Student: The target is a DUF4398 domain-containing protein from Nitrospiraceae.

Target sequence: MSQSVKRAQRNSHTGIYTVLCVWSFLMAGCQEPPIHQLQEARQAVEKAKREGAYTYAPDLYSLAESELTVGEEEFYNQSRKIFWARDYSMATRLMMLAQTDAHQALALAQDEKQKSSM

Starting nanobody: QVQLQESGGGLVQAGGSLTLSCAVSGLSISKFSMGWFRQAPGKEREFVAAIAKNTGKTYYTDSVKGRFTISRDNAKNTVFLQMNSLKPEDTAVYYCAASLRHLGSGYDDPSDYLYWGQGTQVTVSS

This is the structural model for those sequences.
Amino acid sequence: MSQSVKRAQRNSHTGIYTVLCVWSFLMAGCQEPPIHQLQEARQAVEKAKREGAYTYAPDLYSLAESELTVGEEEFYNQSRKIFWARDYSMATRLMMLAQTDAHQALALAQDEKQKSSM
Amino acid sequence: QVQLQESGGGLVQAGGSLTLSCAVSGLSISKFSMGWFRQAPGKEREFVAAIAKNTGKTYYTDSVKGRFTISRDNAKNTVFLQMNSLKPEDTAVYYCAASLRHLGSGYDDPSDYLYWGQGTQVTVSS
């Protein structure tokens, strides 16, 4: 049985991750968690919200918020899987879409705010 | 993890009817506009029908208007395609797809759909 491997190898996690990563490369490949992309997407949506995008660009802001929400759910669902079964490609795609759409919503909101103040 | 699973395909005589189902897991279908596409052997995947999130507006390709009806049941988290007056040219693999867009001029564009099912075969014999 592999119980001694689980218990004894927890103190040497670097070796376990190296072996698991090599196995994943042979079958599906290793993927880095998209922490940076998630942070960027969250910041973009938050900034668009602060600048009034939910009022001045509601359809595009709503799309960006939905993309971020589903992207976060995909990220969470993959992070709960065993290391070599994870696939962050959809979460990353959604985070990038959310960031792009949030930047566009921000630009539209700033333009509409400027028109309103004239 | 969002997953789409089609069912209800099979062999049917021309003039017959089938109901396709698409069970969605991992997220509520209320968050998605849902579509059906089909692919016949040697042909490109083509749009069949869609239902927009929020509004529930439906869209159909011309060749199926009046014969096919798309619907959704949020309680079952399932989308349906009722296919009546089936013709041999309806023979194809039918795919369910999900989009986060509200649908507009791009309702028939596969690139707007993020999630896809594995497909179910529909064969209409003469």

Tutor: The structures are computed rather than measured, so every effect on binding is a prediction.

Student: Is H102L/L114Q in the binder likely to hurt the interaction?

Tutor: Yes, it likely hurts it badly. Both positions lie in CDR3, the third binding loop. H102 only grazes target S62, while L114 brushes target M90, R93, L94 and L97. Polar glutamine may suit that mostly oily patch poorly, but the mutant has no reliable placement to examine. The starting sequence remains the working design.

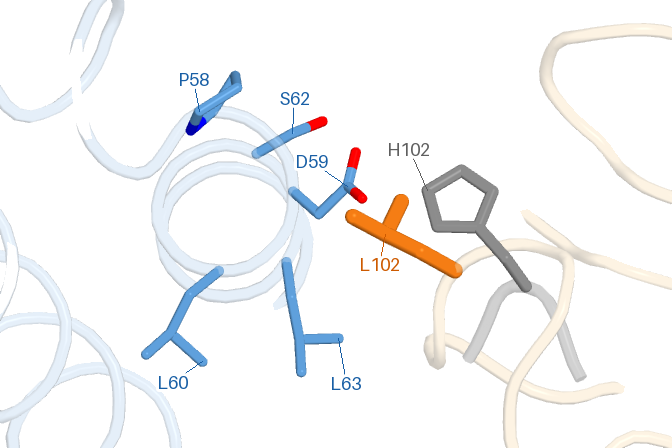
Binder H102L near target D59, S62 and L63, with the old side chain gray, the new one orange and target residues blue. These views use one predicted model apiece and draw its polar contacts as dashes; the discussion ignores those that don't recur across predictions.

Student: Does L100F/L114F make the association less stable?

Tutor: Yes, it is predicted to be far less stable. L100, in CDR3, rests against S66, E67 and V70 on a target helix. With two leucines enlarged to phenylalanine, no convincing complex emerges. Hydrophobic character is preserved, so shape may be the problem.

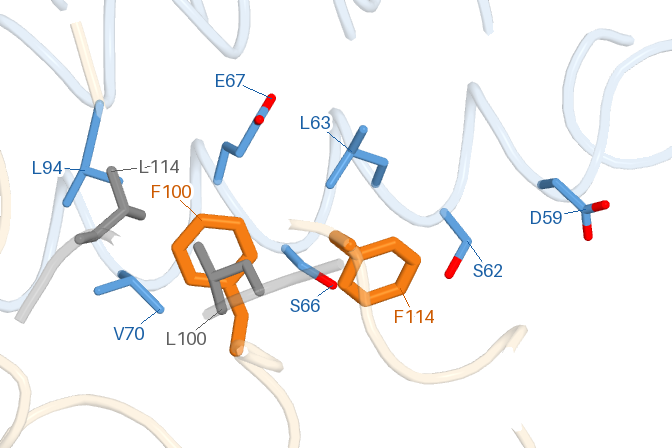
Binder L100F/L114F with target L63, S66, E67, V70 and L94.

Student: Estimate whether L27R/R101F improves, impairs or maintains binding.

Tutor: It likely impairs it severely. L27 in CDR1 lies against target V70, and R101 in CDR3 against target L63. A charge beside valine, or a rigid ring replacing a flexible arginine, could be responsible, but the mutant's position is too uncertain to tell.

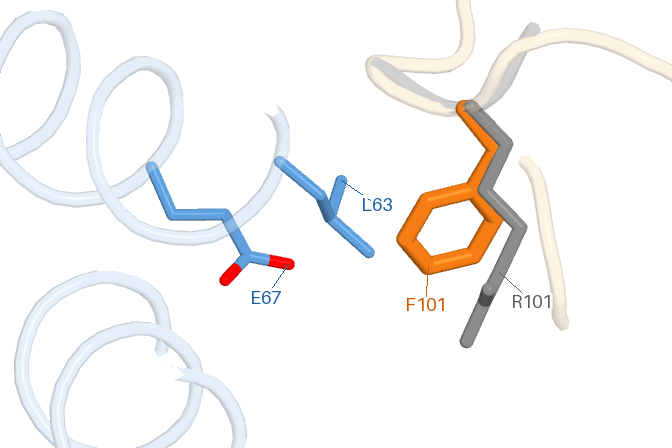
Binder R101F, overlaid on the earlier pose, beside target L63 and E67.

Student: How would binding shift if the binder took on H102R/Y115F?

Tutor: It would probably strengthen, and this becomes the working design. Where histidine only grazes target S62, the longer, positive R102 packs against it and forms a salt bridge with target D59. In CDR3, F115 keeps tyrosine's contact with target M90 but, lacking the hydroxyl, loses the hydrogen bond to target E74.

Elsewhere, binder Q1 gains a backbone hydrogen bond to E74, and binder L114 settles against target L97. The salt bridge plausibly explains the gain, though neither mutation is tested alone.

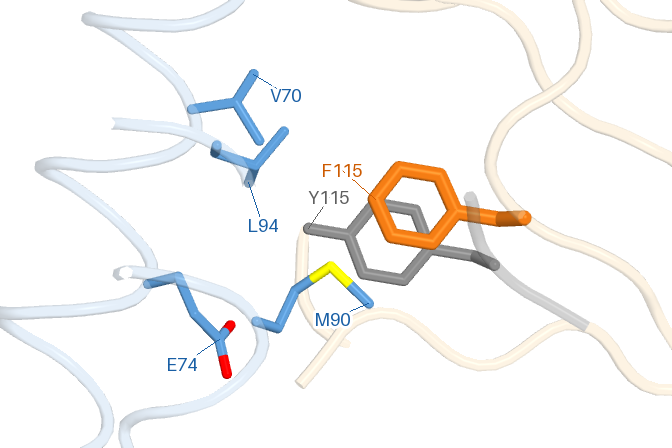
Binder Y115F among target V70, E74, M90 and L94.

Student: Say we put G26S/L100E/L114P into the binder. Gain, loss or no real change?

Tutor: A large predicted loss, with no dependable bound arrangement. G26 in CDR1 hardly reaches target N77. Glutamate at 100 would bring negative charge beside target E67, while proline at 114 would constrain the backbone and remove the leucine resting on target L97. Any of them might contribute.

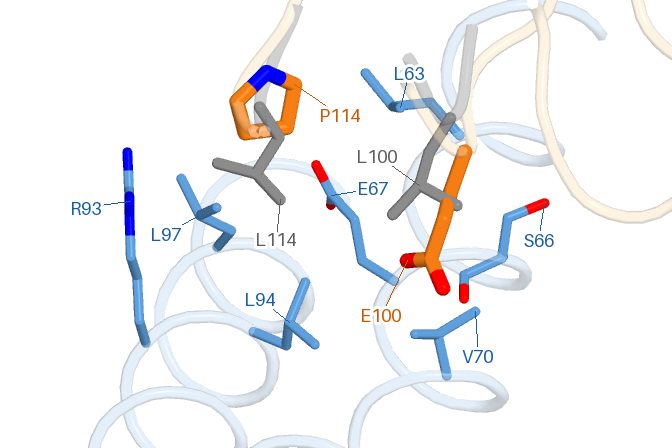
Binder L100E/L114P, overlaid on the earlier pose, with target E67, V70, L94 and L97.

Student: Is L100F/R102Y/F115L likely to hurt the interaction?

Tutor: Yes, it likely hurts it greatly, and the binder has no clear seat. Neutral tyrosine cannot reproduce arginine's salt bridge to target D59. The side chains meeting target V70 and M90 also change shape, so the cause may be shared.

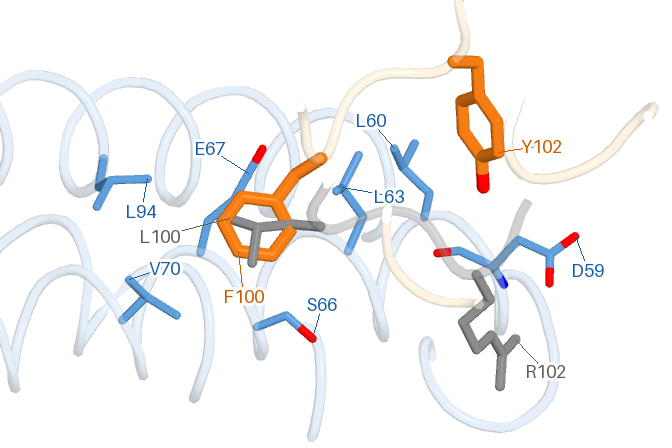
Binder L100F/R102Y near target D59, L63, E67 and V70.

Student: Does L100A/F115I make the association less stable?

Tutor: Yes, predicted stability drops sharply, leaving no trustworthy contacts. Alanine is probably too short to cover target S66, E67 and V70 as leucine does, and isoleucine offers target M90 no ring. Methionine often packs well against aromatic faces.

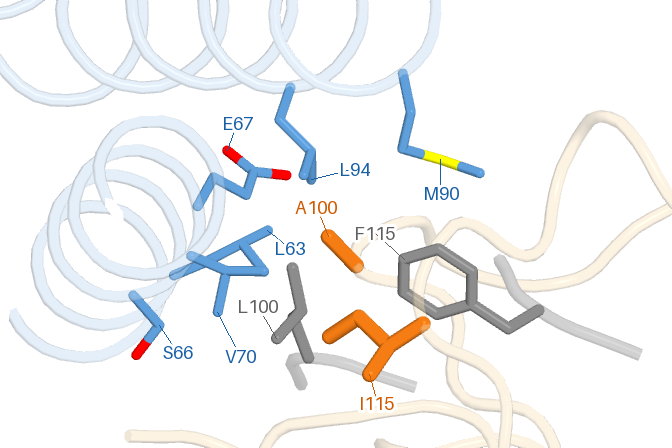
Binder L100A/F115I with target S66, E67, V70 and M90.

Student: Would you estimate that K31R/L100Q improves, impairs or maintains binding?

Tutor: It likely impairs it heavily, and the complex is poorly defined. K31 in CDR1 forms a salt bridge with target E73, which arginine could in principle preserve. That makes polar glutamine, replacing the leucine against target V70, the stronger suspect.

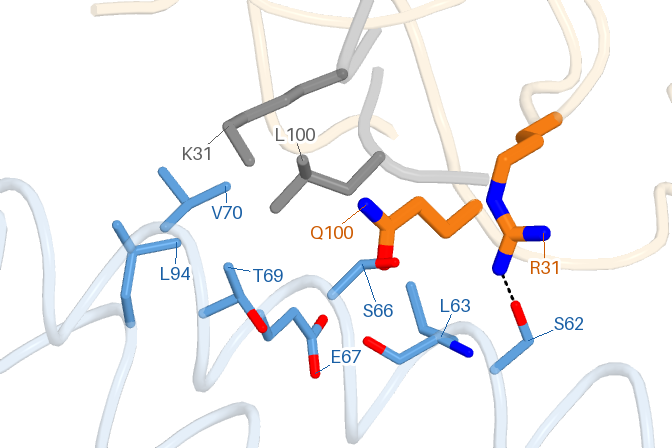
Binder K31R/L100Q near target S66, E67, T69 and V70.

Student: How would binding shift with L114R/F115Y?

Tutor: It would likely weaken a great deal, with no credible placement. Tyrosine at 115 already fits against target M90 in the starting design, so suspicion falls on L114R, which puts a charge where leucine meets target L97, near positive target R93.

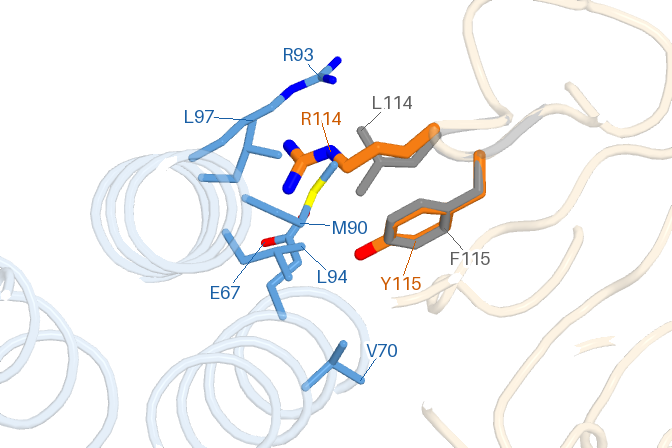
Binder L114R/F115Y, overlaid on the earlier pose, with target M90, R93, L94 and L97.

Student: Suppose the binder carries L100E/R101K/F115S. Gain, loss or no real change?

Tutor: A large computed loss. The new contacts are uncertain, but glutamate could repel target E67, lysine may cover target L63 less well than arginine, and small, polar serine removes the ring lying on target M90.

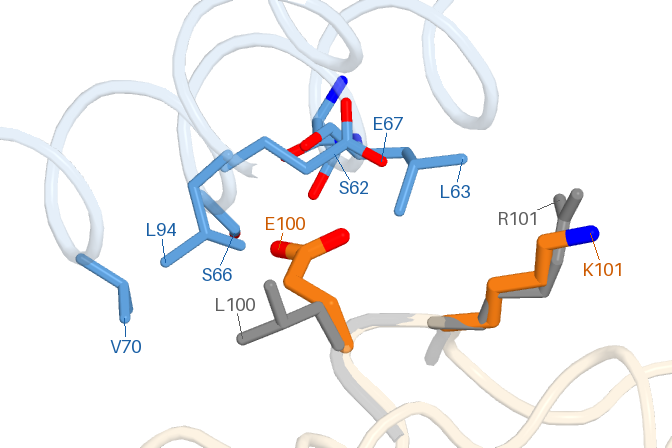
Binder L100E/R101K, overlaid on the earlier pose, beside target L63, S66, E67 and V70.

Student: Is L27Y/L100F likely to hurt the interaction?

Tutor: Yes, it likely hurts it considerably. Y27 keeps leucine's contact with target V70, loses that with target E73 and hydrogen bonds to target S66. F100 adds target L63 and L94 to leucine's partners.

However, the binder shifts. Its K31 loses the salt bridge to E73, its K53 loses a hydrogen bond to S66, and its R102 stops packing against target S62. Extra local contact seems to come at the expense of the wider interface.

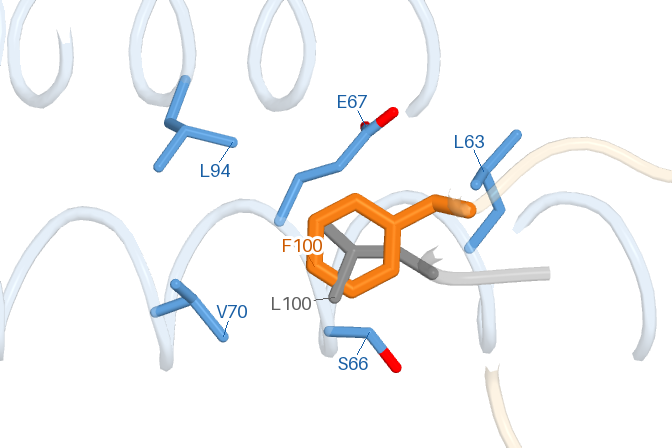
Binder L100F among target L63, S66, E67, V70 and L94.

Student: Does L114Y/F115Y make the association less stable?

Tutor: Yes, it is expected to be much less stable, and no clear binding mode appears. Position 115 again simply regains its original residue beside target M90. The likelier trouble is a bulky tyrosine replacing the leucine against target L97.

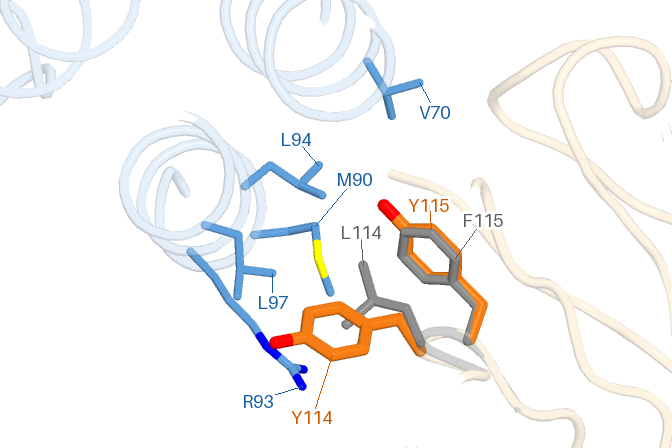
Binder L114Y/F115Y, overlaid on the earlier pose, near target M90, R93, L94 and L97.

Student: Estimate whether L27K/F115I improves, impairs or maintains binding.

Tutor: It likely impairs it sharply. In the working design, L27 touches target V70 and E73. Lysine might complement that glutamate, but no reliable structure supports such a pairing. Losing the leucine, or the ring against target M90, could explain the decline.

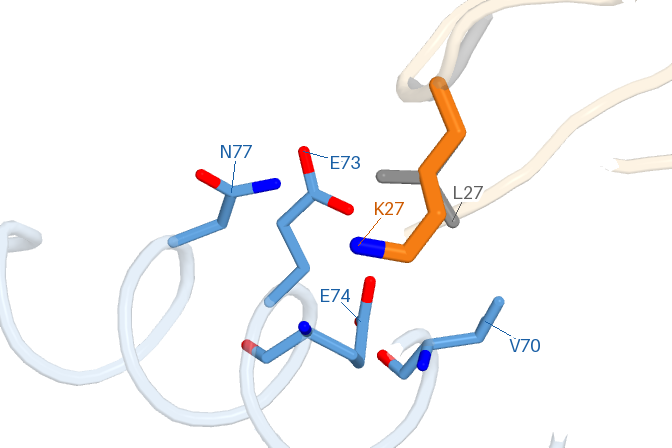
Binder L27K, overlaid on the earlier pose, with target V70, E73, E74 and N77.

Student: How would binding shift if the binder took on L100Y/L114I/F115W?

Tutor: It would likely become far weaker, with the binder's position unresolved. Larger side chains replace those meeting target V70 and M90, and the one against target L97 now branches nearer the backbone. Poor fit is a reasonable guess.

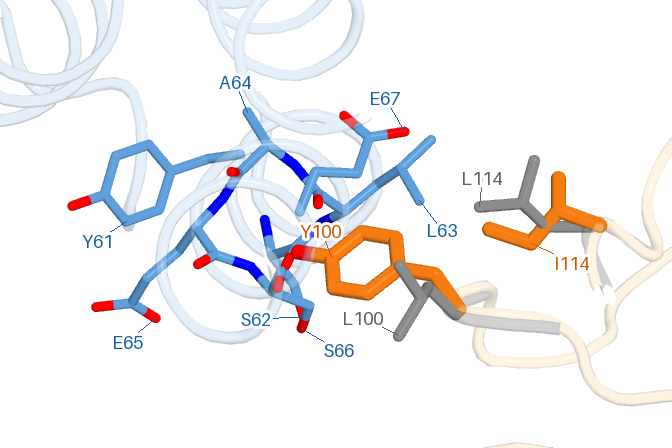
Binder L100Y/L114I, overlaid on the earlier pose, beside target S62, L63, S66 and E67.

Student: Say we introduce L100H/R102N. Gain, loss or no real change?

Tutor: A steep predicted loss, without a settled complex. Histidine brings a polar ring where leucine meets target V70, and short, neutral asparagine cannot keep the salt bridge to target D59. Their separate effects are unknown.

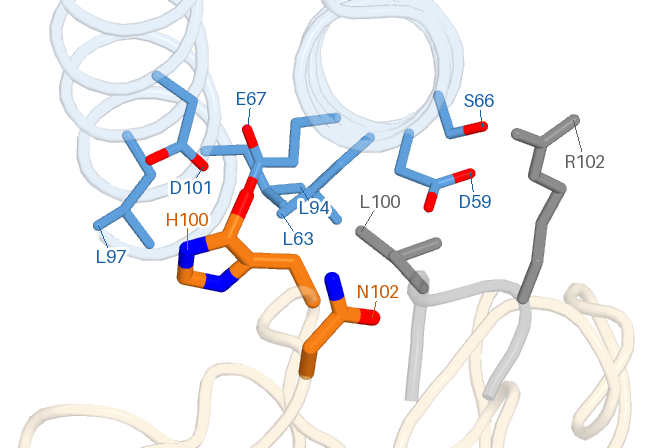
Binder L100H/R102N with target D59, L63, S66 and E67.

Student: Is K31R/P110E/F115Y likely to hurt the interaction?

Tutor: No, it is predicted to help, and this becomes the working design. R31 keeps lysine's salt bridge to target E73. Y115 retains target M90 while packing against target E74 and restoring the hydrogen bond to it. Position 110, in CDR3, has no lasting target contact before or after.

Meanwhile, binder Q1 loses its backbone hydrogen bond to E74, binder L27 its packing against E73, and binder K53 its hydrogen bond to target S66. The tyrosine hydroxyl may help offset those losses, but the gain belongs to the three mutations together.

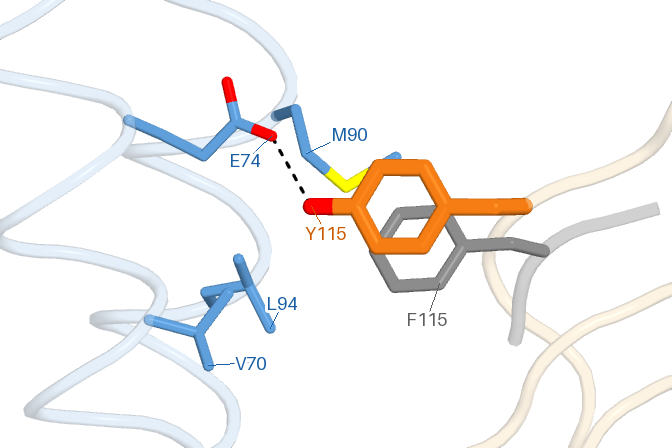
Binder F115Y among target V70, E74, M90 and L94.

Student: Does R31H/K53L/R102H make the association less stable?

Tutor: Yes, it is modelled as far less stable. H31 loses the salt bridge to target E73, and H102 loses the one to target D59, merely skimming target S62. In CDR2, L53 gives up lysine's faint contact with target S66. Histidine is shorter than arginine and mostly neutral, so the missing charge pairs are a likely cause.

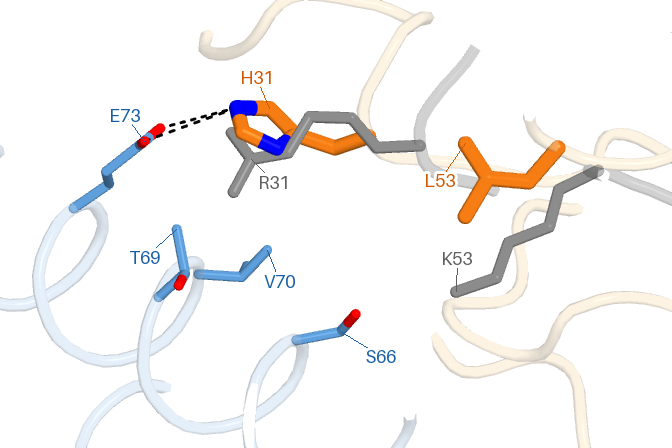
Binder R31H/K53L near target S66, T69, V70 and E73.

Student: Estimate whether S105T/Y107P improves, impairs or maintains binding.

Tutor: It likely improves it, and both mutations join the working design. Neither CDR3 position touches the target consistently, before or after, so contacts do not explain the gain. Branched threonine and rigid proline might steady the loop, but that is conjecture.

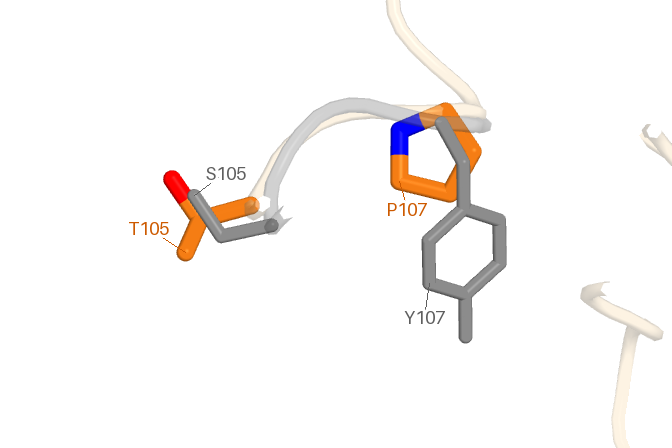
Binder S105T/Y107P, with no target residue close enough to be drawn.

Student: Which design comes out best overall?

Tutor: That one, which is predicted to bind far better than the start. It carries K31R/H102R/S105T/Y107P/P110E, with the original tyrosine back at 115.

Final sequence: QVQLQESGGGLVQAGGSLTLSCAVSGLSISRFSMGWFRQAPGKEREFVAAIAKNTGKTYYTDSVKGRFTISRDNAKNTVFLQMNSLKPEDTAVYYCAASLRRLGTGPDDESDYLYWGQGTQVTVSS

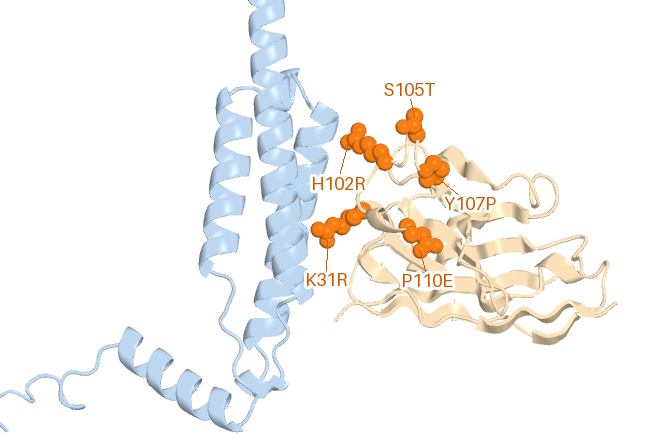
The whole final complex, with the target pale blue, the binder pale orange and side chains that differ from the start as orange spheres.

Student: What does this target want from a binder?

Tutor: The predictions favor close hydrophobic packing on its helices, flanked by long, positive side chains. Binder R102 pairs with target D59, and arginine or lysine at binder 31 pairs with target E73.

Leucine is favored at binder 100, against target S66, E67 and V70, and at binder 114, which ends up against target R93 and L94. At binder 115, phenylalanine or tyrosine covers target M90, and tyrosine also hydrogen bonds to target E74. Binder R101, F32 and framework Q1 complete the interface, meeting target L63, V70 and K81 respectively. Mutations away from the contacts, as at binder 105 and 107 together, can also help.

The predictions argue against removing those positive charges, putting aliphatic residues, serine or tryptophan at 115, or replacing binder L27, L100, R101 or L114, even with similar chemistry. Every design changes several positions at once, so these warnings are firmer for the combinations than for any single mutation.